# An antibody Fv against the helical face of an HPF/RaiA family protein

The binder covered a mostly helical surface on an HPF/RaiA family ribosome-associated protein from Planctomycetaceae. One stretch offered a phenylalanine near an aspartate and an arginine, and another mixed alanines with acidic side chains. All structures and binding effects described here were computed, not measured.

Target: MNIQIIDRHLGIRQHQRNHIDRCLQFAFDRFSTHVNDIDISLADVNGPKGGEDVQCRIRISLHGTGELIVEGKGSTVEAVVAETADRAALAVSRRIDRLRNVQGTSMSGQ

Starting Fv: VH: EVQLVESGGGLVQPGGSLRLSCAASGFTYNGNRMHWVRQAPGKGLEWVASISGSGEYTSYADSVKGRFTISADTSKNTAYLQMNSLRAEDTAVYYCARSKSLPSPSGLEYVMAYWGQGTLVTVSS VL: DIQMTQSPSSLSASVGDRVTITCRASQSIGSYLAWYQQKPGSAPSLLIYSASNLQSGVPSRFSGSRSGTDFTLTISSLQPEDFATYYCQQYLPSPVFTFGQGTKVEIK

Predicted starting complex, target first:
């Protein structure tokens, strides 16, 4: 599972890169046999309204099942990455469950 | 039903080492996260370390980084905390905690839903 | 690090009182906030996750709410078994977790 962080002019510092890496590692740990690549891009979406000026886009490349794209917006890198990664992990879980139903294989937590 | 039992606490001198264990039972293993949280006498809760369900990924509080190592033996459903270079300020009850199981419609749950009884570590001359 | 400022540090109340405890995050944590109850001599137990969701088995007199970075735990009618210390915790999933300092609730 390879993680690539793409900074689109946001100015991500090293401690934020460490946060992003760790967040994605923990979020996708249980899917490691199904996930090839994760690309996360972060951008400053400066509009006239304040508050939600960080956009996060996560692209997950799945072995044999194509890809998923999940987007989020928020006020801090840490929170928007966490929220977007959580939704992305849920989307991956649902995709794998659909494949398990077709193939009769269980990925199961619990 | 899920049960967590900590062991390995005791009295140790400053600079010494101790290994804590957290044995989990009563669930089908599914890669849930394990955590260590400590509480100094009369004080609040302090997170110490976390490990992913596979055991591959770890995270540490700055106060213990470089001195403590969290690990897991998934075949025994057991997490460990190796504590080296112990200091008086490490004196605490050490709890192990476990995140909720998957799958869940809400996805990943990081909350500490299950707690052990704690094991006391005393670091004193 | 994300600091969690919890208030008050202690309070005394009578059975039947409405009790509120607040917790403020130093930056946005979304709804990644949990509340724990710890009775004397026992491990903490989870009350609330995701700011407002009651953990299974928790009495309905407990509730949580969020307004921005401000979080509130409310006990609508205090019971004798609610004598405990309460902690908030941010749990953003990159996991560097922090707890509030705790609120001790004493029953008169």
């Amino acid at each position: 599972m390879n993680i690539q962080i793409i900074d689109r002019h946001l100015g991500i510092r090293q401690h934020q890169r460490n946060h992003i890496d760790r967040c994605l590692q923990f979020a996708f740990d249980r899917f490691s046999t199904h996930v090839n690549d994760i690309d996360i891009s972060l951008a400053d979406v400066n509009g006239p309204k304040g508050g939600e000026d960080v956009q996060c886009r996560i692209r997950i490349s799945l072995h044999g099942t194509g890809e998923l794209i999940v987007e989020g917006k928020g006020s801090t890198v840490e929170a928007v990455v966490a929220e977007t990664a959580d939704r992305a992990a849920l989307a991956v879980s649902r995709r794998i469950d659909r494949l398990r139903n077709v193939q009769g294989t269980s990925m199961s937590g619990q | 039903e899920v049960q967590l039992v900590e062991s390995g606490g005791g009295l140790v001198q400053p600079g010494g080492s101790l290994r804590l264990s957290c044995a989990a039972s009563g669930f089908t293993y599914n890669g849930n996260r394990m955590h260590w949280v400590r509480q100094a006498p009369g004080k609040g809760l302090e997170w110490v370390a976390s490990i992913s369900g596979s055991g591959e990924y770890t995270s540490y509080a700055d106060s213990v980084k470089g001195r403590f190592t969290i690990s897991a033996d998934t075949s025994k459903n057991t997490a460990y905390l190796q504590m080296n270079s112990l200091r008086a300020e490490d004196t605490a009850v050490y709890y192990c905690a476990r995140s909720k199981s998957l799958p869940s419609p809400s996805g990943l749950e990081y909350v500490m839903a299950y707690w052990g009884q704690g094991t006391l570590v005393t670091v004193s001359s | 690090d994300i600091q969690m400022t919890q208030s008050p540090s202690s309070l005394s109340a009578s059975v039947g009182d409405r009790v509120t405890i607040t917790c403020r995050a130093s930056q946005s944590i979304g709804s990644y906030l949990a509340w724990y109850q710890q009775k004397p001599g026992s491990a903490p137990s989870l009350l609330i996750y995701s700011a407002s969701n009651l953990q299974s088995g928790v009495p309905s007199r407990f509730s949580g709410s969020r307004s921005g970075t401000d979080f509130t735990l409310t006990i609508s009618s205090l019971q004798p078994e609610d004598f405990a210390t309460y902690y908030c915790q941010q749990y953003l999933p990159s996991p560097v977790f922090t707890f509030g300092q705790g609120t001790k609730v004493e029953i008169k």

Numbering is sequential along each chain, and residues without a chain label belong to the target. At the start, heavy-chain CDR-H2 packed against F26 and hydrogen-bonded to D29, while the light chain reached H19, A82, E83 and D86.

## The loops around F26 and D29

Heavy-chain I51→L, in CDR-H2, weakened the modelled interaction. Both isomers only grazed F26, and light-chain L92 gained packing against A82, so the contacts did not explain the loss.

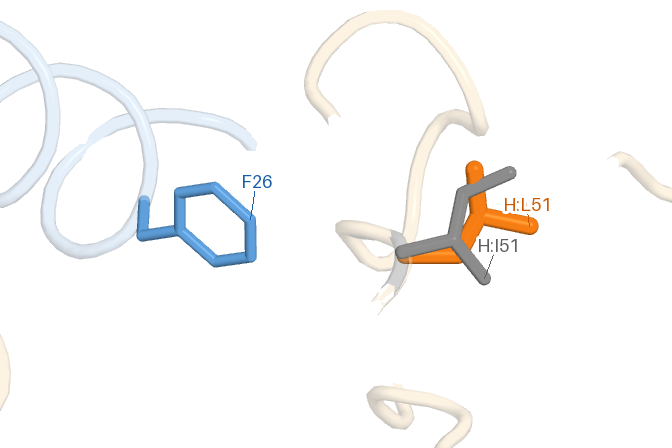
Heavy-chain I51→L beside F26, with the old side chain gray, the new one orange and the target blue. Throughout, dashed lines are the polar contacts of just the one model drawn; a bond that most other predictions lack is treated as absent in the text.

Heavy-chain R33→F / light-chain S94→K also gave a weaker predicted interaction than the starting design. In CDR-H1, phenylalanine still lay against F26 but could not supply arginine's hydrogen bond to its backbone. In CDR-L3, lysine lost serine's hydrogen bond to H19, and heavy-chain S52 released its bond to D29. New packing elsewhere apparently did not compensate, though neither replacement could be blamed alone.

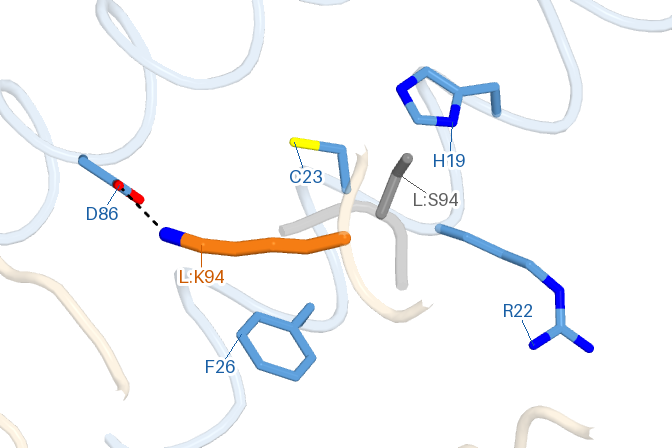
Light-chain S94→K with H19, R22, C23, F26 and D86.

With heavy-chain Y57→F, the modelled interaction became much weaker. Either ring at this CDR-H2 position rested on Q25, F26 and D29. The result suggested that the tyrosine hydroxyl mattered, but no contact showed why.

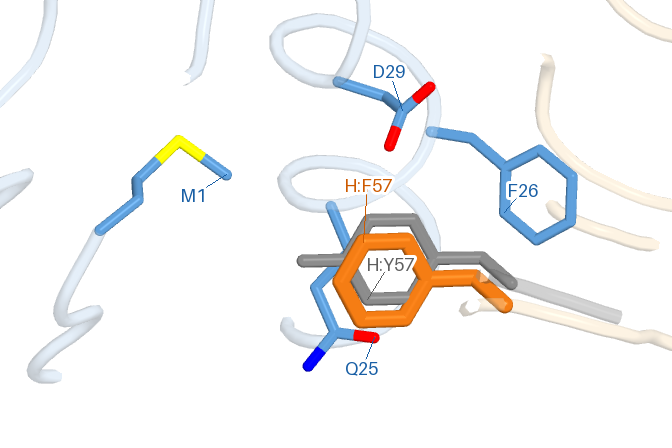
Heavy-chain Y57→F with M1, Q25, F26 and D29.

Heavy-chain T28→F / L102→D greatly weakened the computed interaction. The original residues, in CDR-H1 and CDR-H3, had only brushed Q110 and R30, respectively. The variant could not be placed reliably on the target, leaving the cause and each replacement's share uncertain.

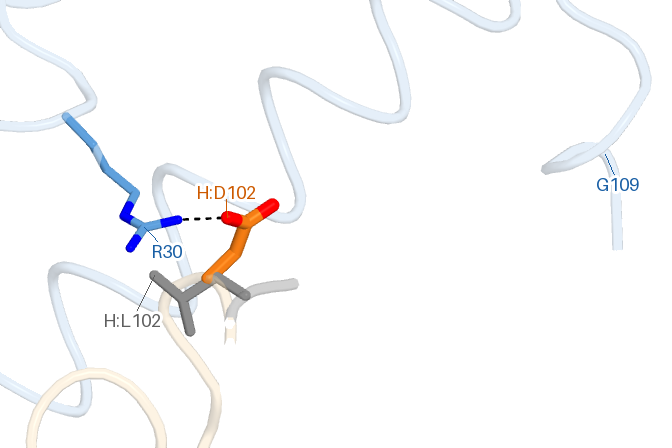
Heavy-chain L102→D with R30 and G109.

The pair heavy-chain I51→W / light-chain P93→W made the modelled interaction far weaker. The heavy-chain tryptophan scarcely reached F26, while the light-chain one met H19 and E78 in place of proline's contact with A82. The Fv shifted, losing the backbone hydrogen bonds from heavy-chain G53 and S54 to D29. Added bulk at either site may have displaced it.

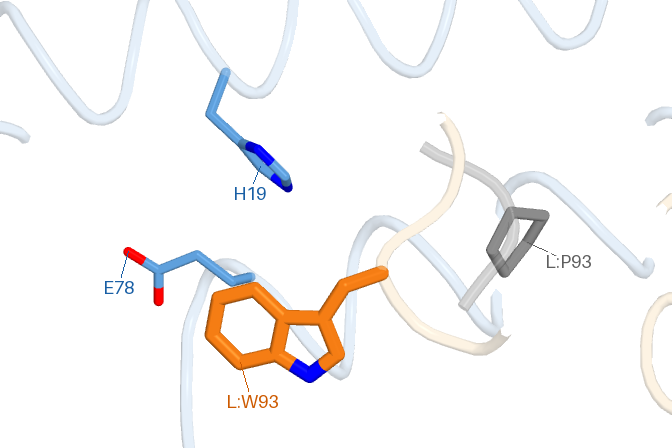
Light-chain P93→W near H19 and E78, with the old binder laid onto the new pose.

Heavy-chain R33→W weakened the predicted interaction. The indole packed against F26 without arginine's bond to the backbone, and the pose moved, drawing heavy-chain S52 and Y57 off F26. A large ring here probably crowded its neighbours.

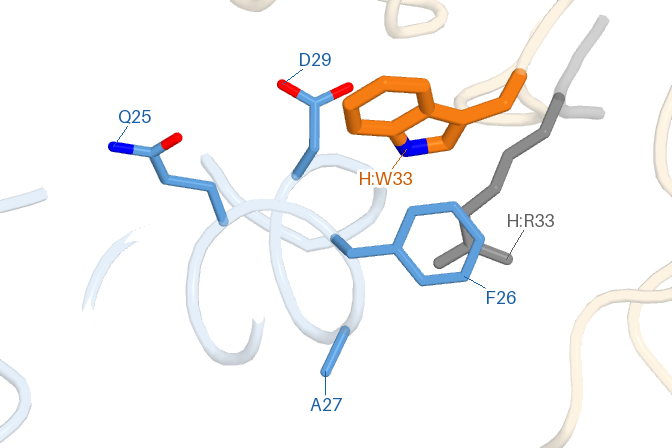
Heavy-chain R33→W with Q25, F26, A27 and D29.

A much weaker modelled interaction followed heavy-chain I51→A. Contact with F26 remained marginal, and no other contact changed. Isoleucine may have supported CDR-H2 from within the antibody, a job that a methyl group would do poorly.

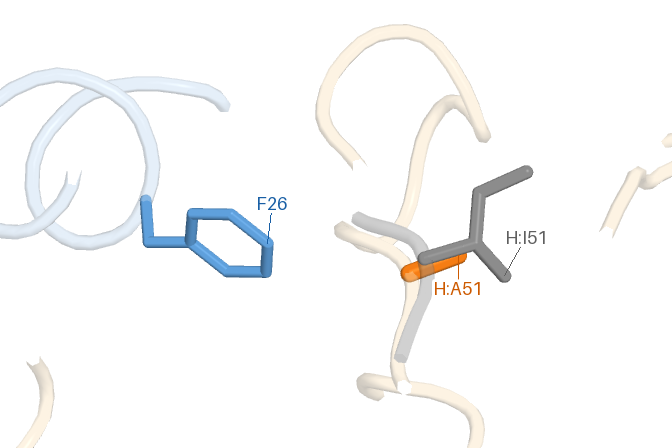
Heavy-chain I51→A beside F26.

Heavy-chain S52→P left the computed interaction far weaker too. Serine had nestled against F26 and D29 and hydrogen-bonded to the latter. Proline lacks a hydroxyl and restricts the backbone, so it may have distorted the loop, but no dependable pose was available to check this.

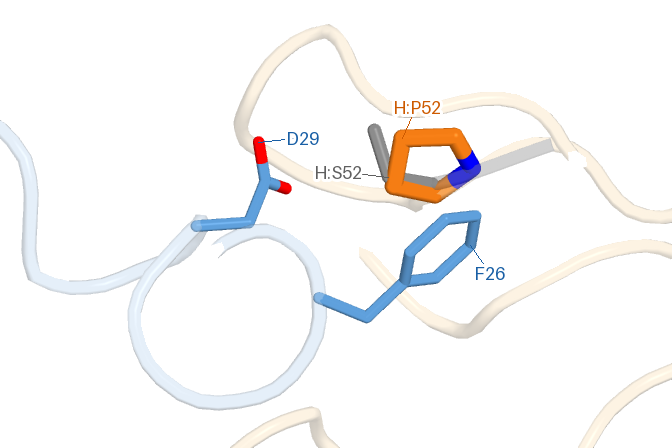
Heavy-chain S52→P near F26 and D29, with the variant laid onto the earlier design's pose.

## CDR-H3 and CDR-H1

Heavy-chain L102→Y left the modelled interaction about the same. Leucine had skimmed R30, and tyrosine found no steady partner, although heavy-chain K100 gained contact with Q110. The position seemed peripheral, and the starting design remained the current lead.

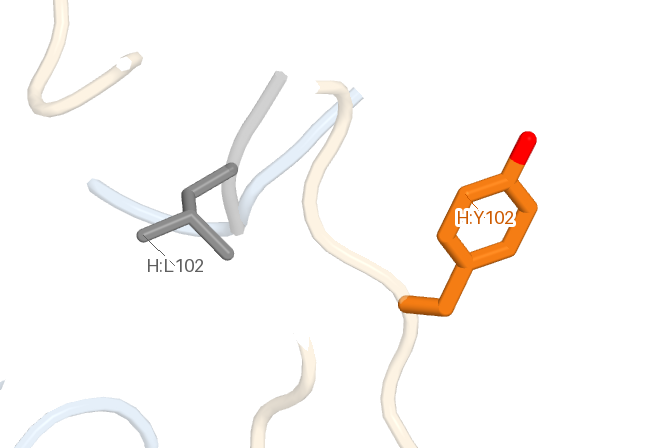
Heavy-chain L102→Y, with the old binder laid onto the new pose and no target residue close enough to draw.

Heavy-chain R33→P strengthened the modelled interaction, and this variant became the current lead. Proline kept the packing against F26 while giving up the bond to its backbone, and no new contact appeared. That bond was evidently dispensable. Given the aromatic variants, a compact ring may have fitted better beside F26 or steadied the loop.

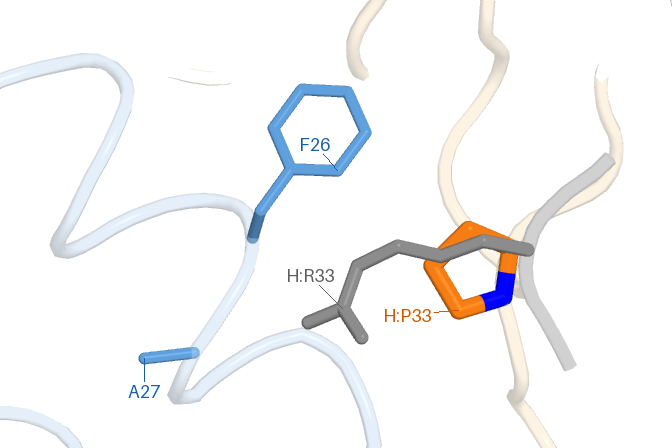
Heavy-chain R33→P with F26 and A27.

## Around D29, D86 and A82

Made on the new lead, heavy-chain S54→Q / light-chain Y32→L sharply weakened the predicted interaction. Glutamine kept the backbone bond to D29 but lost the one made by serine's hydroxyl, and heavy-chain G53 lost its bond as well. In CDR-L1, leucine hardly reached D86, whereas tyrosine had packed along that helix and hydrogen-bonded to D86 and the A82 backbone. Both aspartates lost partners at once, so the effects could not be separated.

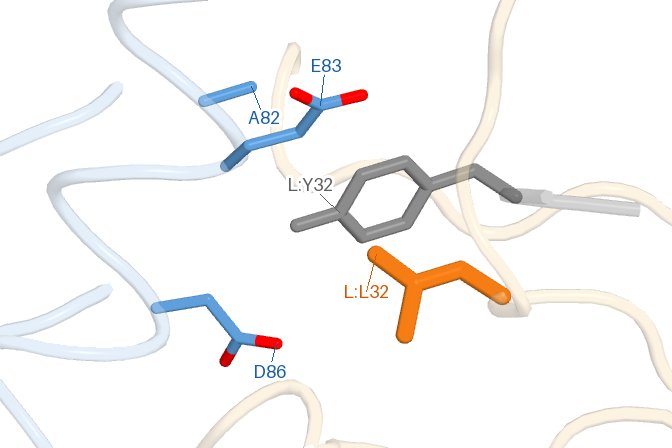
Light-chain Y32→L with A82, E83 and D86.

The modelled interaction grew stronger with light-chain P93→G, which was carried forward. Proline had lain against C23 and A82, whereas glycine merely grazed H19. Elsewhere, heavy-chain Y110 gained packing against R30, although heavy-chain E109 came near the like-charged D86. A more flexible CDR-L3 may have let the Fv settle better, as the local contacts alone did not explain the gain.

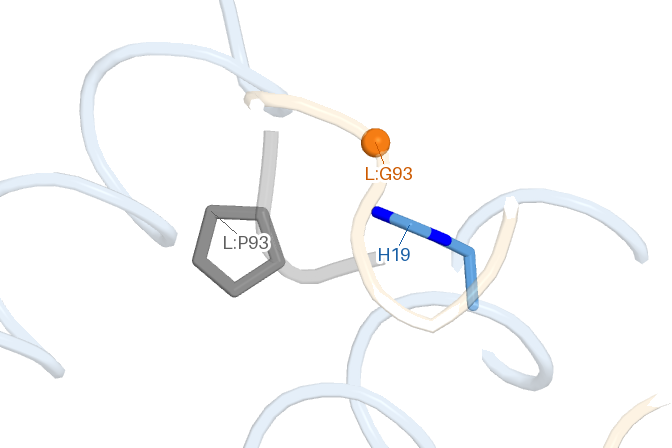
Light-chain P93→G near H19, with the old binder laid onto the new pose.

## The heavy chain beside R30 and F26

Heavy-chain N32→D made no appreciable difference to the computed interaction and was not kept. A glancing CDR-H1 contact with R30 became a salt bridge. The cost of stripping water from both charges may have cancelled their attraction.

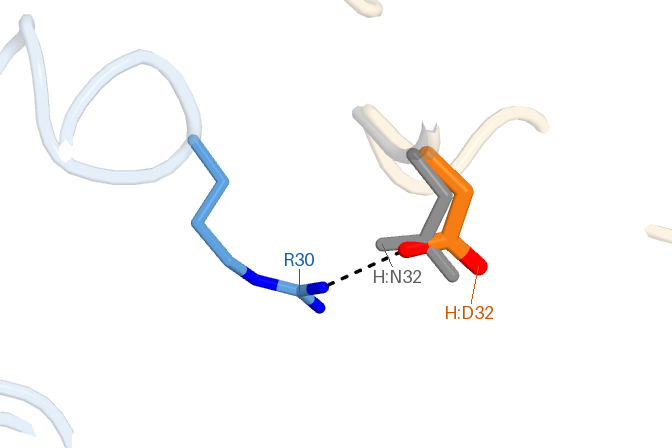
Heavy-chain N32→D beside R30.

Heavy-chain P33→W gave a weaker modelled interaction than the current lead. Tryptophan still met F26, and heavy-chain Y110 joined it, but heavy-chain S50, S52 and Y57 all lost their packing there. As before, the indole appeared to compete with CDR-H2 for the same ring.

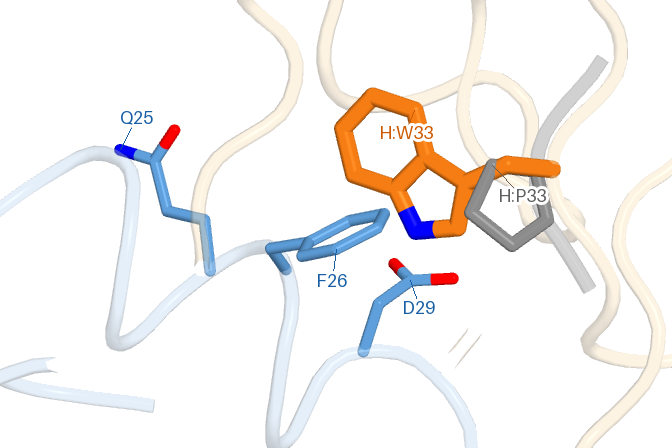
Heavy-chain P33→W with Q25, F26 and D29.

After heavy-chain I51→K, the predicted interaction was weaker. Lysine also stayed at the fringe of F26. Hydrogen bonds formed elsewhere, but heavy-chain G53 lost its bond to D29 and heavy-chain L108 came off A89. This again fitted an indirect, structural role for the branched, nonpolar isoleucine.

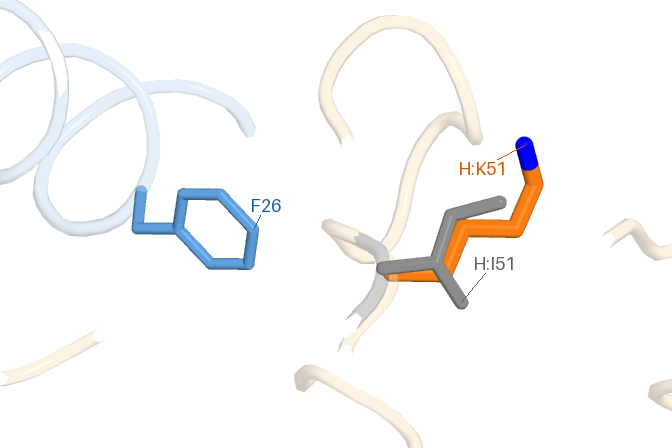
Heavy-chain I51→K beside F26.

## The rim near R30, A79 and R22

Heavy-chain G31→K / light-chain G30→L made the modelled interaction stronger, and both replacements entered the current lead. Lysine, like glycine, only brushed D29 and R30, but nearby heavy-chain Y29 and N32 gained hydrogen bonds to R30. In CDR-L1, leucine covered A79 and E83 where glycine had offered almost no surface, while light-chain Y32 lost packing against A82 and E83. Either replacement, or both, could have produced the gain.

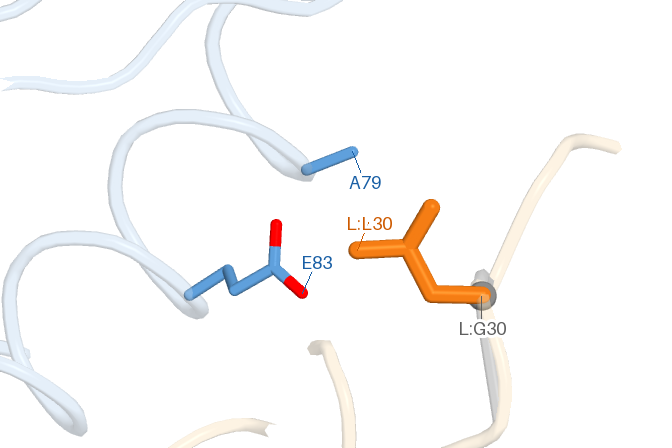
Light-chain G30→L with A79 and E83.

With light-chain P95→T, the computed interaction was essentially unchanged, and proline stayed. Threonine kept the CDR-L3 contact with R22 and exchanged F26 for C23, while heavy-chain P103 picked up L90. It looked like an even trade between small side chains.

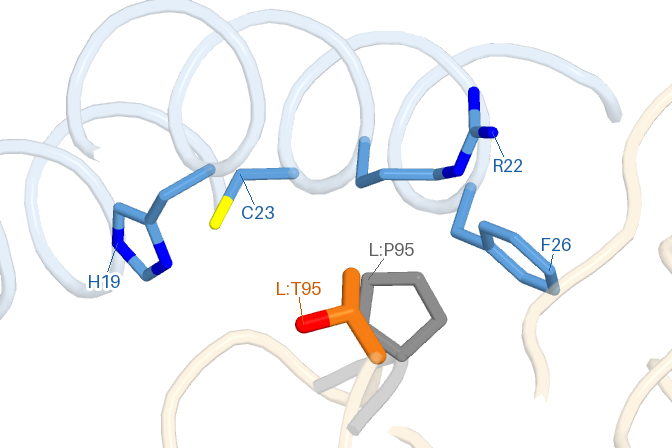
Light-chain P95→T with H19, R22, C23 and F26.

## The whole interface

The best design carried heavy-chain G31→K / R33→P and light-chain G30→L / P93→G. Its modelled interaction was far stronger than that of the starting Fv, and its interface was predicted with confidence.

Final Fv: VH: EVQLVESGGGLVQPGGSLRLSCAASGFTYNKNPMHWVRQAPGKGLEWVASISGSGEYTSYADSVKGRFTISADTSKNTAYLQMNSLRAEDTAVYYCARSKSLPSPSGLEYVMAYWGQGTLVTVSS VL: DIQMTQSPSSLSASVGDRVTITCRASQSILSYLAWYQQKPGSAPSLLIYSASNLQSGVPSRFSGSRSGTDFTLTISSLQPEDFATYYCQQYLGSPVFTFGQGTKVEIK

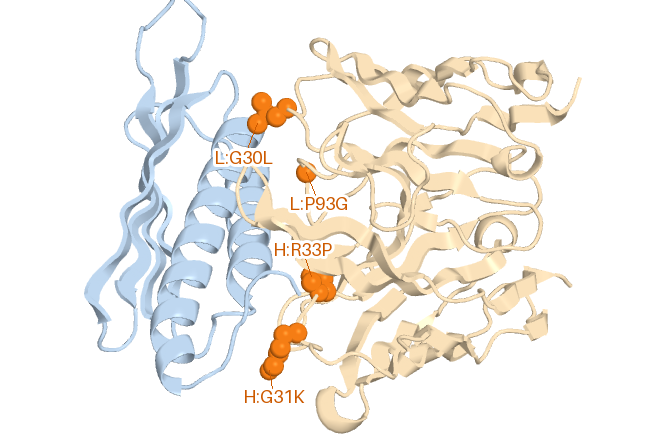
The final complex, with the target pale blue, the binder pale orange and the side chains that differ from the start as orange spheres.

The predictions favored a binder that surrounded F26 with compact residues, heavy-chain P33, S50 and S52, alongside the tyrosine at heavy-chain 57. D29 took hydrogen bonds from the small heavy-chain G53 and S54, with isoleucine preferred just before them at position 51. R30 was met by neutral polar partners, heavy-chain Y29, N32 and S101. Along the other helix, light-chain Y32 bonded to D86, while leucines supplied nonpolar cover: light-chain L30 and L92 around A79, and heavy-chain L108 over A89 and L90. Glycine was favored at light-chain 93.

The same predictions argued against bulky aromatics at heavy-chain 33, proline at heavy-chain 52, removing the hydroxyl of heavy-chain Y57, and stripping D29 and D86 of hydrogen bonds together. They also disfavored every variant that replaced heavy-chain I51, even though it scarcely met the target.